The target is a BolA family protein from Gammaproteobacteria.

Target sequence: MNIEQMKDKLENALQLDECIVKGENGHFQVIAVSDIFTPLTRVKKQQLIYAVFVDEIATNAIHALTIKALTPAEWQKQKHFI

Starting antibody Fv, with the heavy chain (HC) and light chain (LC) each numbered sequentially: VH: EVQLVESGGGLVQPGGSLRLSCAASGFTLSSFMMHWVRQAPGKGLEWVGWIQTRAGLTDYADSVKGRFTISADTSKNTAYLQMNSLRAEDTAVYYCARLTGYLNYWGQGTLVTVSS VL: DIQMTQSPSSLSASVGDRVTITCRASQDISNFLAWYQQKPGKAPKLLIYSASSLRSGVPSRFSGSGSGTDFTLTISSLQPEDFATYYCQQDKKFPFTFGQGTKVEIK

The two are predicted to dock like this:
Amino acid sequence: MNIEQMKDKLENALQLDECIVKGENGHFQVIAVSDIFTPLTRVKKQQLIYAVFVDEIATNAIHALTIKALTPAEWQKQKHFI
Amino acid sequence: EVQLVESGGGLVQPGGSLRLSCAASGFTLSSFMMHWVRQAPGKGLEWVGWIQTRAGLTDYADSVKGRFTISADTSKNTAYLQMNSLRAEDTAVYYCARLTGYLNYWGQGTLVTVSS
Amino acid sequence: DIQMTQSPSSLSASVGDRVTITCRASQDISNFLAWYQQKPGKAPKLLIYSASSLRSGVPSRFSGSGSGTDFTLTISSLQPEDFATYYCQQDKKFPFTFGQGTKVEIK
Repeated sequence: MNIEQMKDKLENALQLDECIVKGENGHFQVIAVSDIFTPLTRVKKQQLIYAVFVDEIATNAIHALTIKALTPAEWQKQKHFI
Repeated sequence: EVQLVESGGGLVQPGGSLRLSCAASGFTLSSFMMHWVRQAPGKGLEWVGWIQTRAGLTDYADSVKGRFTISADTSKNTAYLQMNSLRAEDTAVYYCARLTGYLNYWGQGTLVTVSS
Repeated sequence: DIQMTQSPSSLSASVGDRVTITCRASQDISNFLAWYQQKPGKAPKLLIYSASSLRSGVPSRFSGSGSGTDFTLTISSLQPEDFATYYCQQDKKFPFTFGQGTKVEIK
């Protein structure tokens, strides 16, 4: 699974302001920005992103996945350091 | 071809309960945020709530919170709306839908009438 | 909650007319706006997503514009099958909210 396939899958599953996927060879980082995350705890935001990729994680097509799930306000504060 | 088929609507008395079903085909329901939207006769559209089954997450509009529960059965590729403590203002056609971008699909709706 | 206000509530028009419907959000929703068409007894049908993107299979006489709080749906030359009720919807944040609708009727 490549970066563009992951980005497309995320954007088709969630209402995202920004979606950045980095990595290769099963080791990926996802940065997802949306107001849908506002009522969610840190754990629940991560669960929502993981749910998109349950099958790929189960088959080891994704070996390691680092998630940053941010509101747009959080994104504005953090985007220059990422 | 993506299809969503609602069922389980009918006539029910105030204070009663009813469970609606949304059978999905052409996609794996648990991979998406699934929504319920309702429309009172001759009125506009009102969002009811959503589920993401794999994440185990739901949320609800304030008007139904505490009375309605959204669930799913992944083995049947089906979502459910359990409606309890029904009121006359819950009378509506209920739609299930995927609402993300161009992958926007609605069922045909099922009518719920709450009347004495 | 984000309030969505459509204008007008109804309009009468003839085949061939240019029709414009507006939608205003109570706060900035960027381009997170959809337009739906609904005919009696049918589910809403998506016309426009992301404020201006035409859904595949929707006739090119439909167009959307706007960003932030003010949005417009335009039908460049009204056809007989376009007599329906139109709704805007924000999908920026929960709860998702809809405009009250605009009924387009035959003059």

Every structure here is modelled, and every effect on binding is a computed judgement of the predicted interface, not a measurement.

The first candidate, HC W50->Y + HC T100->V, is expected to be a much weaker binder than the starting design, its parent. In the parent, HC W50 only grazes target L48, while HC T100 lies against target N12, L14 and Q15 and hydrogen bonds to Q15. Valine has threonine's shape without its hydroxyl, so it could not make that side-chain bond. This is a plausible cost, but the candidate has no reliable docked structure, and the tyrosine may contribute too.

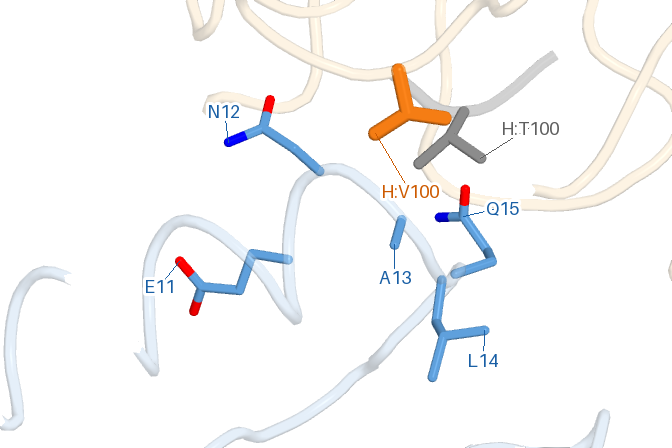
HC T100->V beside target residues E11 to Q15, with the old side chain in gray, the new one in orange and the target in blue. Only one of the repeated predictions is pictured each time, with dashes for its possible hydrogen bonds; the text goes by what most predictions agree on, which may be fewer bonds.

With HC S30->G + HC G56->D + HC T100->N + HC L103->K, predicted affinity is much higher. HC N100 keeps the hydrogen bond to target Q15, adds one to the L14 backbone and now also rests on A13. HC K103 packs against target N12 as the leucine did, and its backbone gains a hydrogen bond there. HC G30 and HC D56 only brush target A51 and K44, though nearby HC R54 and HC A55 gain hydrogen bonds to those same residues. The richer polar network probably matters, but no single change can take the credit. This candidate becomes the parent.

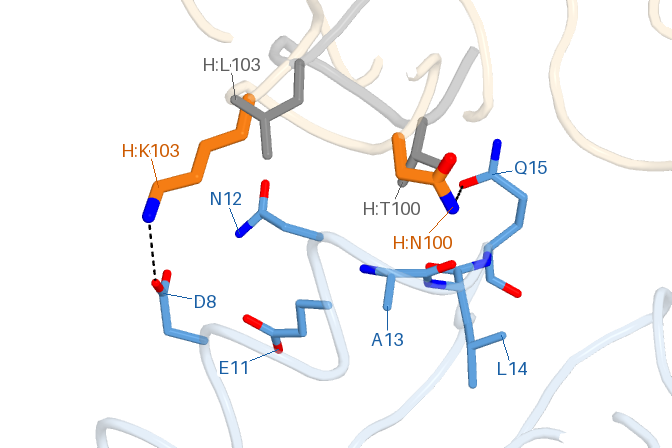
HC T100->N and HC L103->K with target D8 and E11 to Q15.

The combination HC L57->D + HC G101->K + LC D91->N + LC F96->Y is predicted to be harmful. HC L57 covers target L40, K44 and L48, whereas the aspartate forms a salt bridge with K44 and leaves both leucines. HC K101 hardly reaches the target, LC N91 stays against target Q15, and LC Y96 loosens the contact that phenylalanine had with it. HC N100 also trades its bonds to target L14 and Q15 for one to the N12 backbone. An exposed salt bridge may be poor payment for lost hydrophobic packing, although the other changes could be responsible.

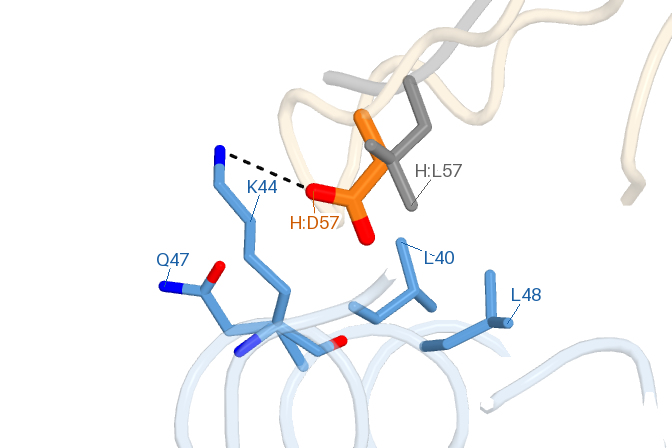
HC L57->D with target L40, K44, Q47 and L48.

Predicted affinity is far lower for HC K103->L + LC K92->E, and the model cannot place this antibody with confidence. In the parent, LC K92 forms salt bridges with target D17 and D35, so a glutamate would put a negative charge beside two others. Repulsion is the natural inference. The return to leucine at HC 103 may add to the loss, though the starting design docks with that residue.

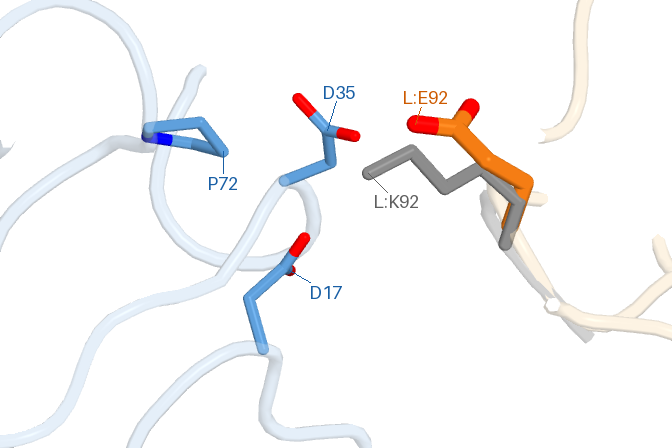
LC K92->E, laid onto the parent's pose, with target D17, D35 and P72.

HC F32->S, on its own, is expected to give a weaker binder. The phenyl ring rests on target N12 and A13, while the small serine just skims A13. The effect spreads: HC M33 leaves target L14, HC N100 loses its bond to the L14 backbone, and HC A55 loses its bond to K44. The ring seems both to fill space against this helix and to help seat the neighbouring loops.

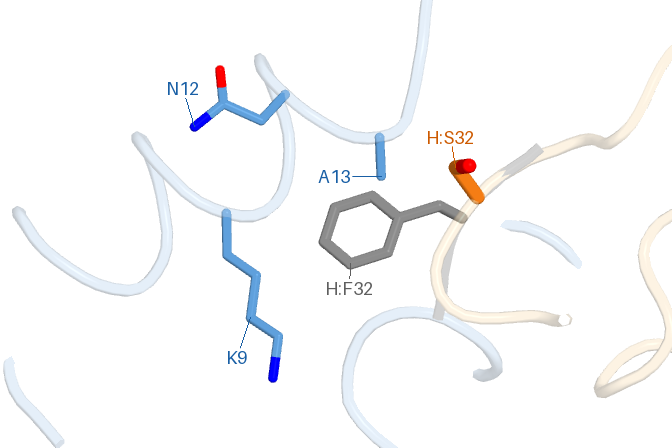
HC F32->S with target K9, N12 and A13.

The single change HC S31->F is predicted to be very harmful. The serine sits lightly among target K9, A13, A51 and V52. Phenylalanine packs on A51, but HC R54 loses its hydrogen bond to the A51 backbone, its packing on target V54 and its salt bridge with D55. A rigid ring may be hard to fit here without disturbing the surrounding interface, and a new contact between HC L57 and target P39 does not make up the difference.

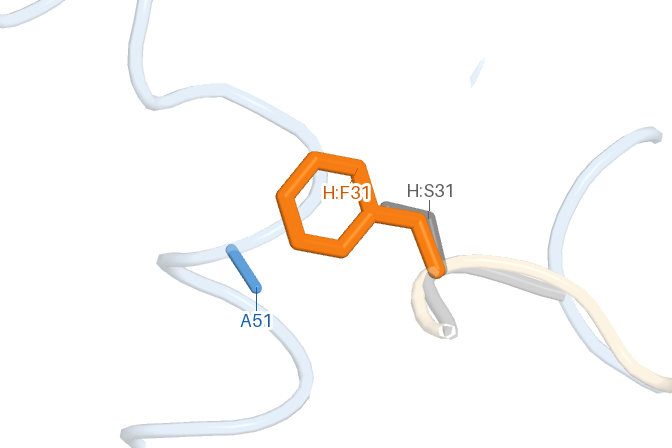
HC S31->F near target A51, with the parent laid onto the candidate's pose.

For HC G30->Y + LC K92->R, the expectation is a much weaker binder, with no dependable pose to inspect. Arginine keeps the positive charge that pairs with target D17 and D35, although its broad, flat tip may fit differently. Tyrosine adds a large ring where glycine just grazes target A51. Either could be the cause.

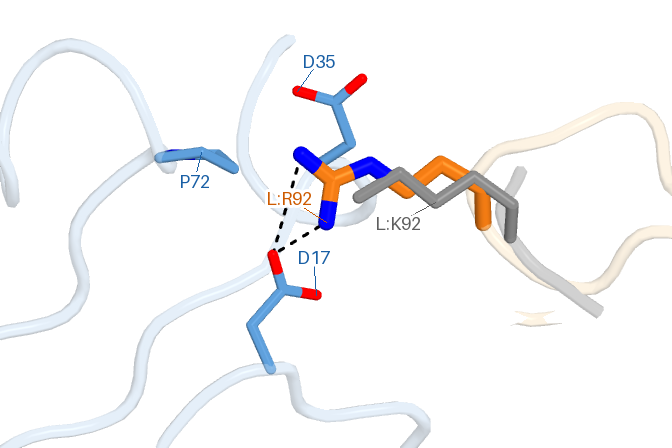
LC K92->R with target D17, D35 and P72.

HC G30->R alone also gives a much lower predicted affinity. Where glycine has only a faint contact with target A51, arginine reaches V54 and forms a salt bridge with D55. Meanwhile HC R54 loses its own bridge to D55 and its bond to the A51 backbone, and HC K103 loses its bond to target N12. The salt bridge has merely changed hands. HC 30 probably has little tolerance for bulk, which would also fit the tyrosine result.

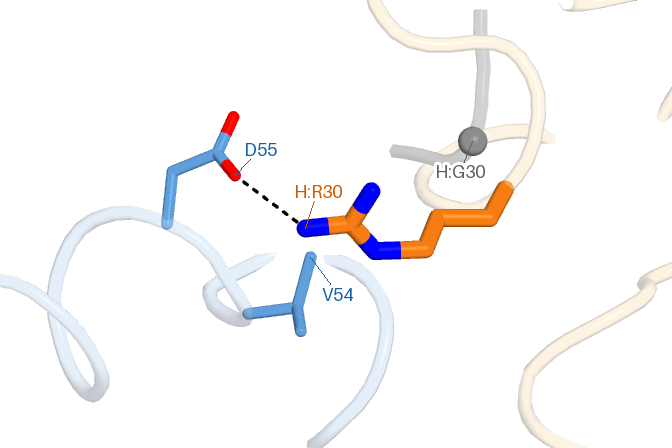
HC G30->R with target V54 and D55.

HC Y102->R is predicted to be helpful. The tyrosine hydrogen bonds to target D8 and packs on N12; the arginine forms salt bridges with both D8 and E11. These acids lie about one helical turn apart, a spacing that suits a long, positively charged side chain. That pairing appears to outweigh the loss of the bonds from HC A55 to target K44 and from HC N100 to Q15, the latter now hydrogen bonded by LC D91. The arginine is carried forward in the new parent.

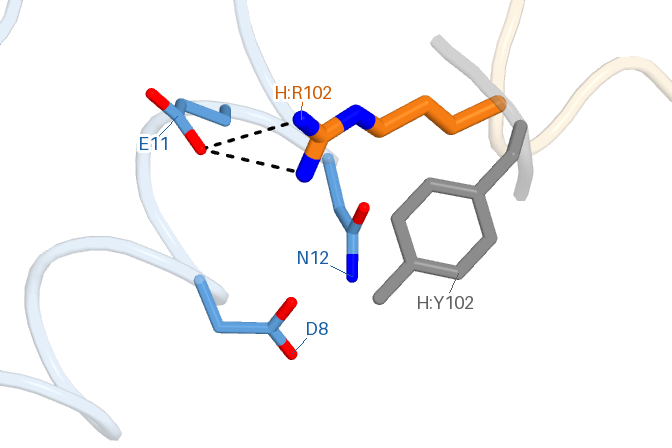
HC Y102->R with target D8, E11 and N12.

The candidate carrying HC G30->P + HC S31->T is expected to be a weaker binder. Proline gives up glycine's slight contact with target A51, while threonine packs on V52, which serine only brushes. These small differences do not explain the result. Proline's restriction of the loop backbone is one possibility.

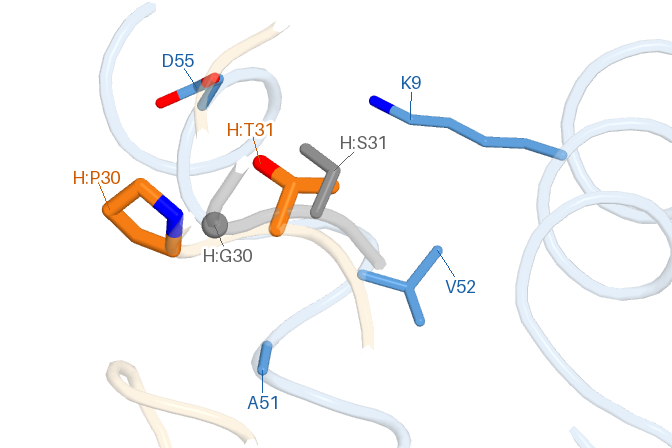
HC G30->P and HC S31->T with target K9, A51, V52 and D55.

Predicted affinity drops with HC S31->Y + HC F32->Y + HC L99->I + LC D91->F. The tyrosines add contacts: HC Y31 packs on target K9 and hydrogen bonds to D55, and HC Y32 covers N12 as well as A13. However, target Q15 loses its hydrogen bonds to both the HC 99 backbone and LC 91, where phenylalanine has no polar group to offer. The bonds from HC R54 to target A51 and from HC N100 to L14 go too. The added aromatic surface seems not to compensate for the disrupted polar contacts.

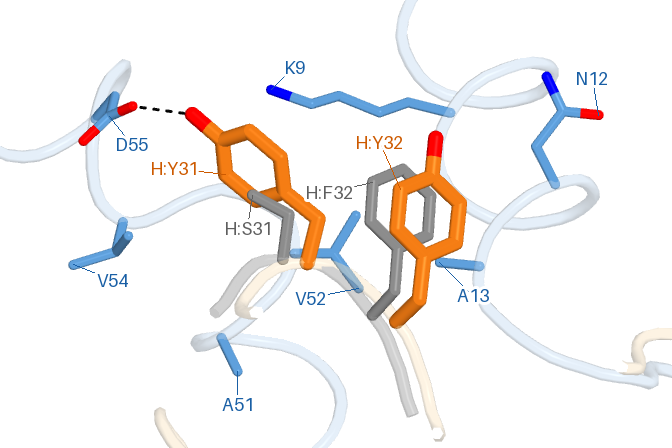
HC S31->Y and HC F32->Y with target K9, N12, A13, A51, V52, V54 and D55.

HC S31->R + HC D56->E is predicted to be harmless, leaving affinity about where it was. Unlike the lightly engaged serine, HC R31 hydrogen bonds to the target V52 backbone and forms salt bridges with target D55 and E56. It also comes close to the like charge of target K9, and HC R54 loses its bond to A51, so gains and costs may cancel. HC 56 only grazes target K44 with either acid. A long, flexible residue evidently can fit at HC 31, but the parent is retained.

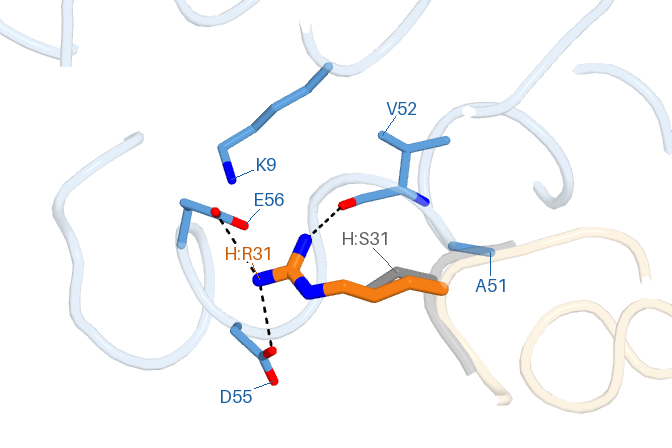
HC S31->R with target K9, A51, V52, D55 and E56.

Predicted affinity is essentially unchanged by HC R54->V. The arginine's salt bridge to target D55 and hydrogen bond to A51 disappear, and the valine packs on Q47 and A51 while its backbone bonds to K44. The pose shifts: HC L57 leaves target K44 and L48, HC S31 bonds to the A51 backbone, and HC M33 gains a backbone bond with A13. So HC R54 is replaceable when other contacts compensate, and its lost bonds may not fully explain the earlier results. The parent keeps its arginine.

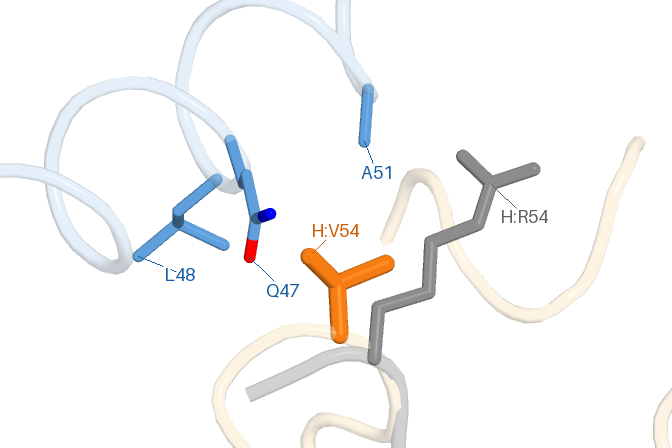
HC R54->V with target Q47, L48 and A51, the parent laid onto the candidate's pose.

HC N100->S + LC D91->N is expected to make a stronger binder. In the parent, HC N100 bonds to the backbones of target E11 and L14. The smaller serine instead nestles against N12, A13 and L14 and hydrogen bonds to Q15. LC N91 still packs on Q15, though the bonds to it from LC 91 and HC L99 are lost. Elsewhere, HC R102 gains a backbone bond to target N12, HC A55 regains K44, and HC S31 settles on V52. A closer overall fit is the likely reason, and both changes enter the parent, their separate effects unknown.

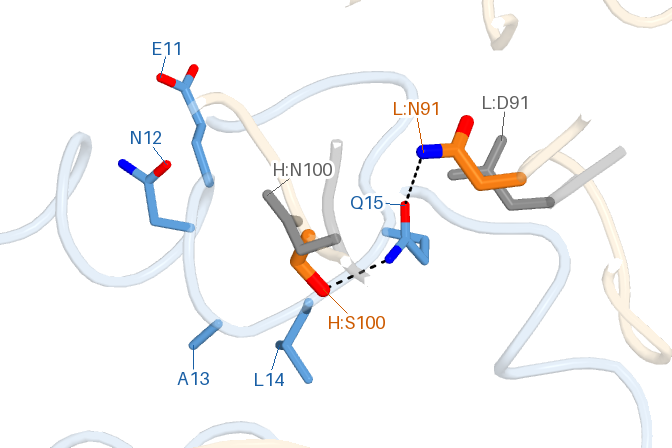
HC N100->S and LC D91->N with target E11 to Q15.

With HC G30->S + HC S100->E + HC G101->R + HC K103->L, predicted affinity is lower. HC R101 gains a salt bridge with target E11 and a backbone bond with N12, both of which glycine barely reaches. But HC E100 keeps only the N12 contact, giving up A13, L14 and the Q15 bond, and HC L103 loses lysine's salt bridge with target D8 and its bond to N12. HC S30 makes no lasting contact, and HC R54 loses its bonds to target A51 and D55. Together, these losses probably exceed what the new arginine supplies.

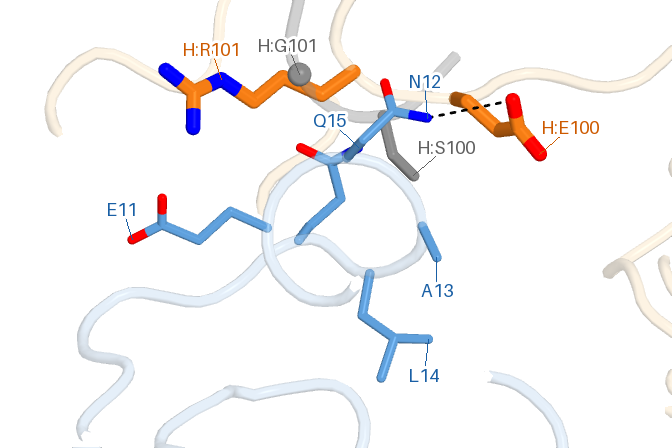
HC S100->E and HC G101->R with target E11 to Q15.

The best design overall therefore carries HC S30->G + HC G56->D + HC T100->S + HC Y102->R + HC L103->K + LC D91->N. It has a confidently modelled interface and is expected to be a much stronger binder than the starting antibody.

Its sequence: VH: EVQLVESGGGLVQPGGSLRLSCAASGFTLGSFMMHWVRQAPGKGLEWVGWIQTRADLTDYADSVKGRFTISADTSKNTAYLQMNSLRAEDTAVYYCARLSGRKNYWGQGTLVTVSS VL: DIQMTQSPSSLSASVGDRVTITCRASQDISNFLAWYQQKPGKAPKLLIYSASSLRSGVPSRFSGSGSGTDFTLTISSLQPEDFATYYCQQNKKFPFTFGQGTKVEIK

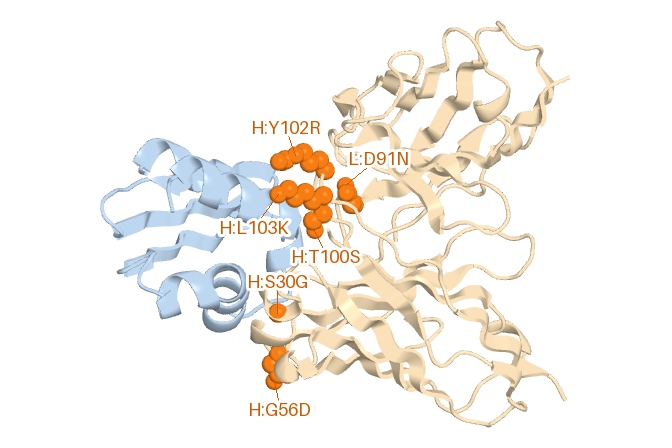
The whole final complex, with the target in pale blue, the antibody in pale orange and the side chains that differ from the start as orange spheres.

Against this target, the predictions favor a polar, positively charged HC CDR3 along residues D8 to Q15. HC 100 does best with a small, neutral hydrogen-bonding side chain near target Q15. Arginine at HC 102 and lysine at HC 103 meet the acidic patch around target D8, while their backbones bond to N12; of these, only the arginine's predicted benefit is isolated. The predictions also favor keeping the ring of HC F32 on target N12 and A13 and, on less direct evidence, leucine at HC 57 over L40 and L48, lysine at LC 92 between D17 and D35, and phenylalanine at LC 96 against Q15. HC 54 accepts either arginine or valine.

They disfavor bulk at HC 30, where glycine serves best, and aromatic rings at HC 31. Acids at HC 57, HC 100 and LC 92 also look unpromising, though each appears only alongside other changes. A new salt bridge seems worthwhile mainly when the surrounding packing survives it.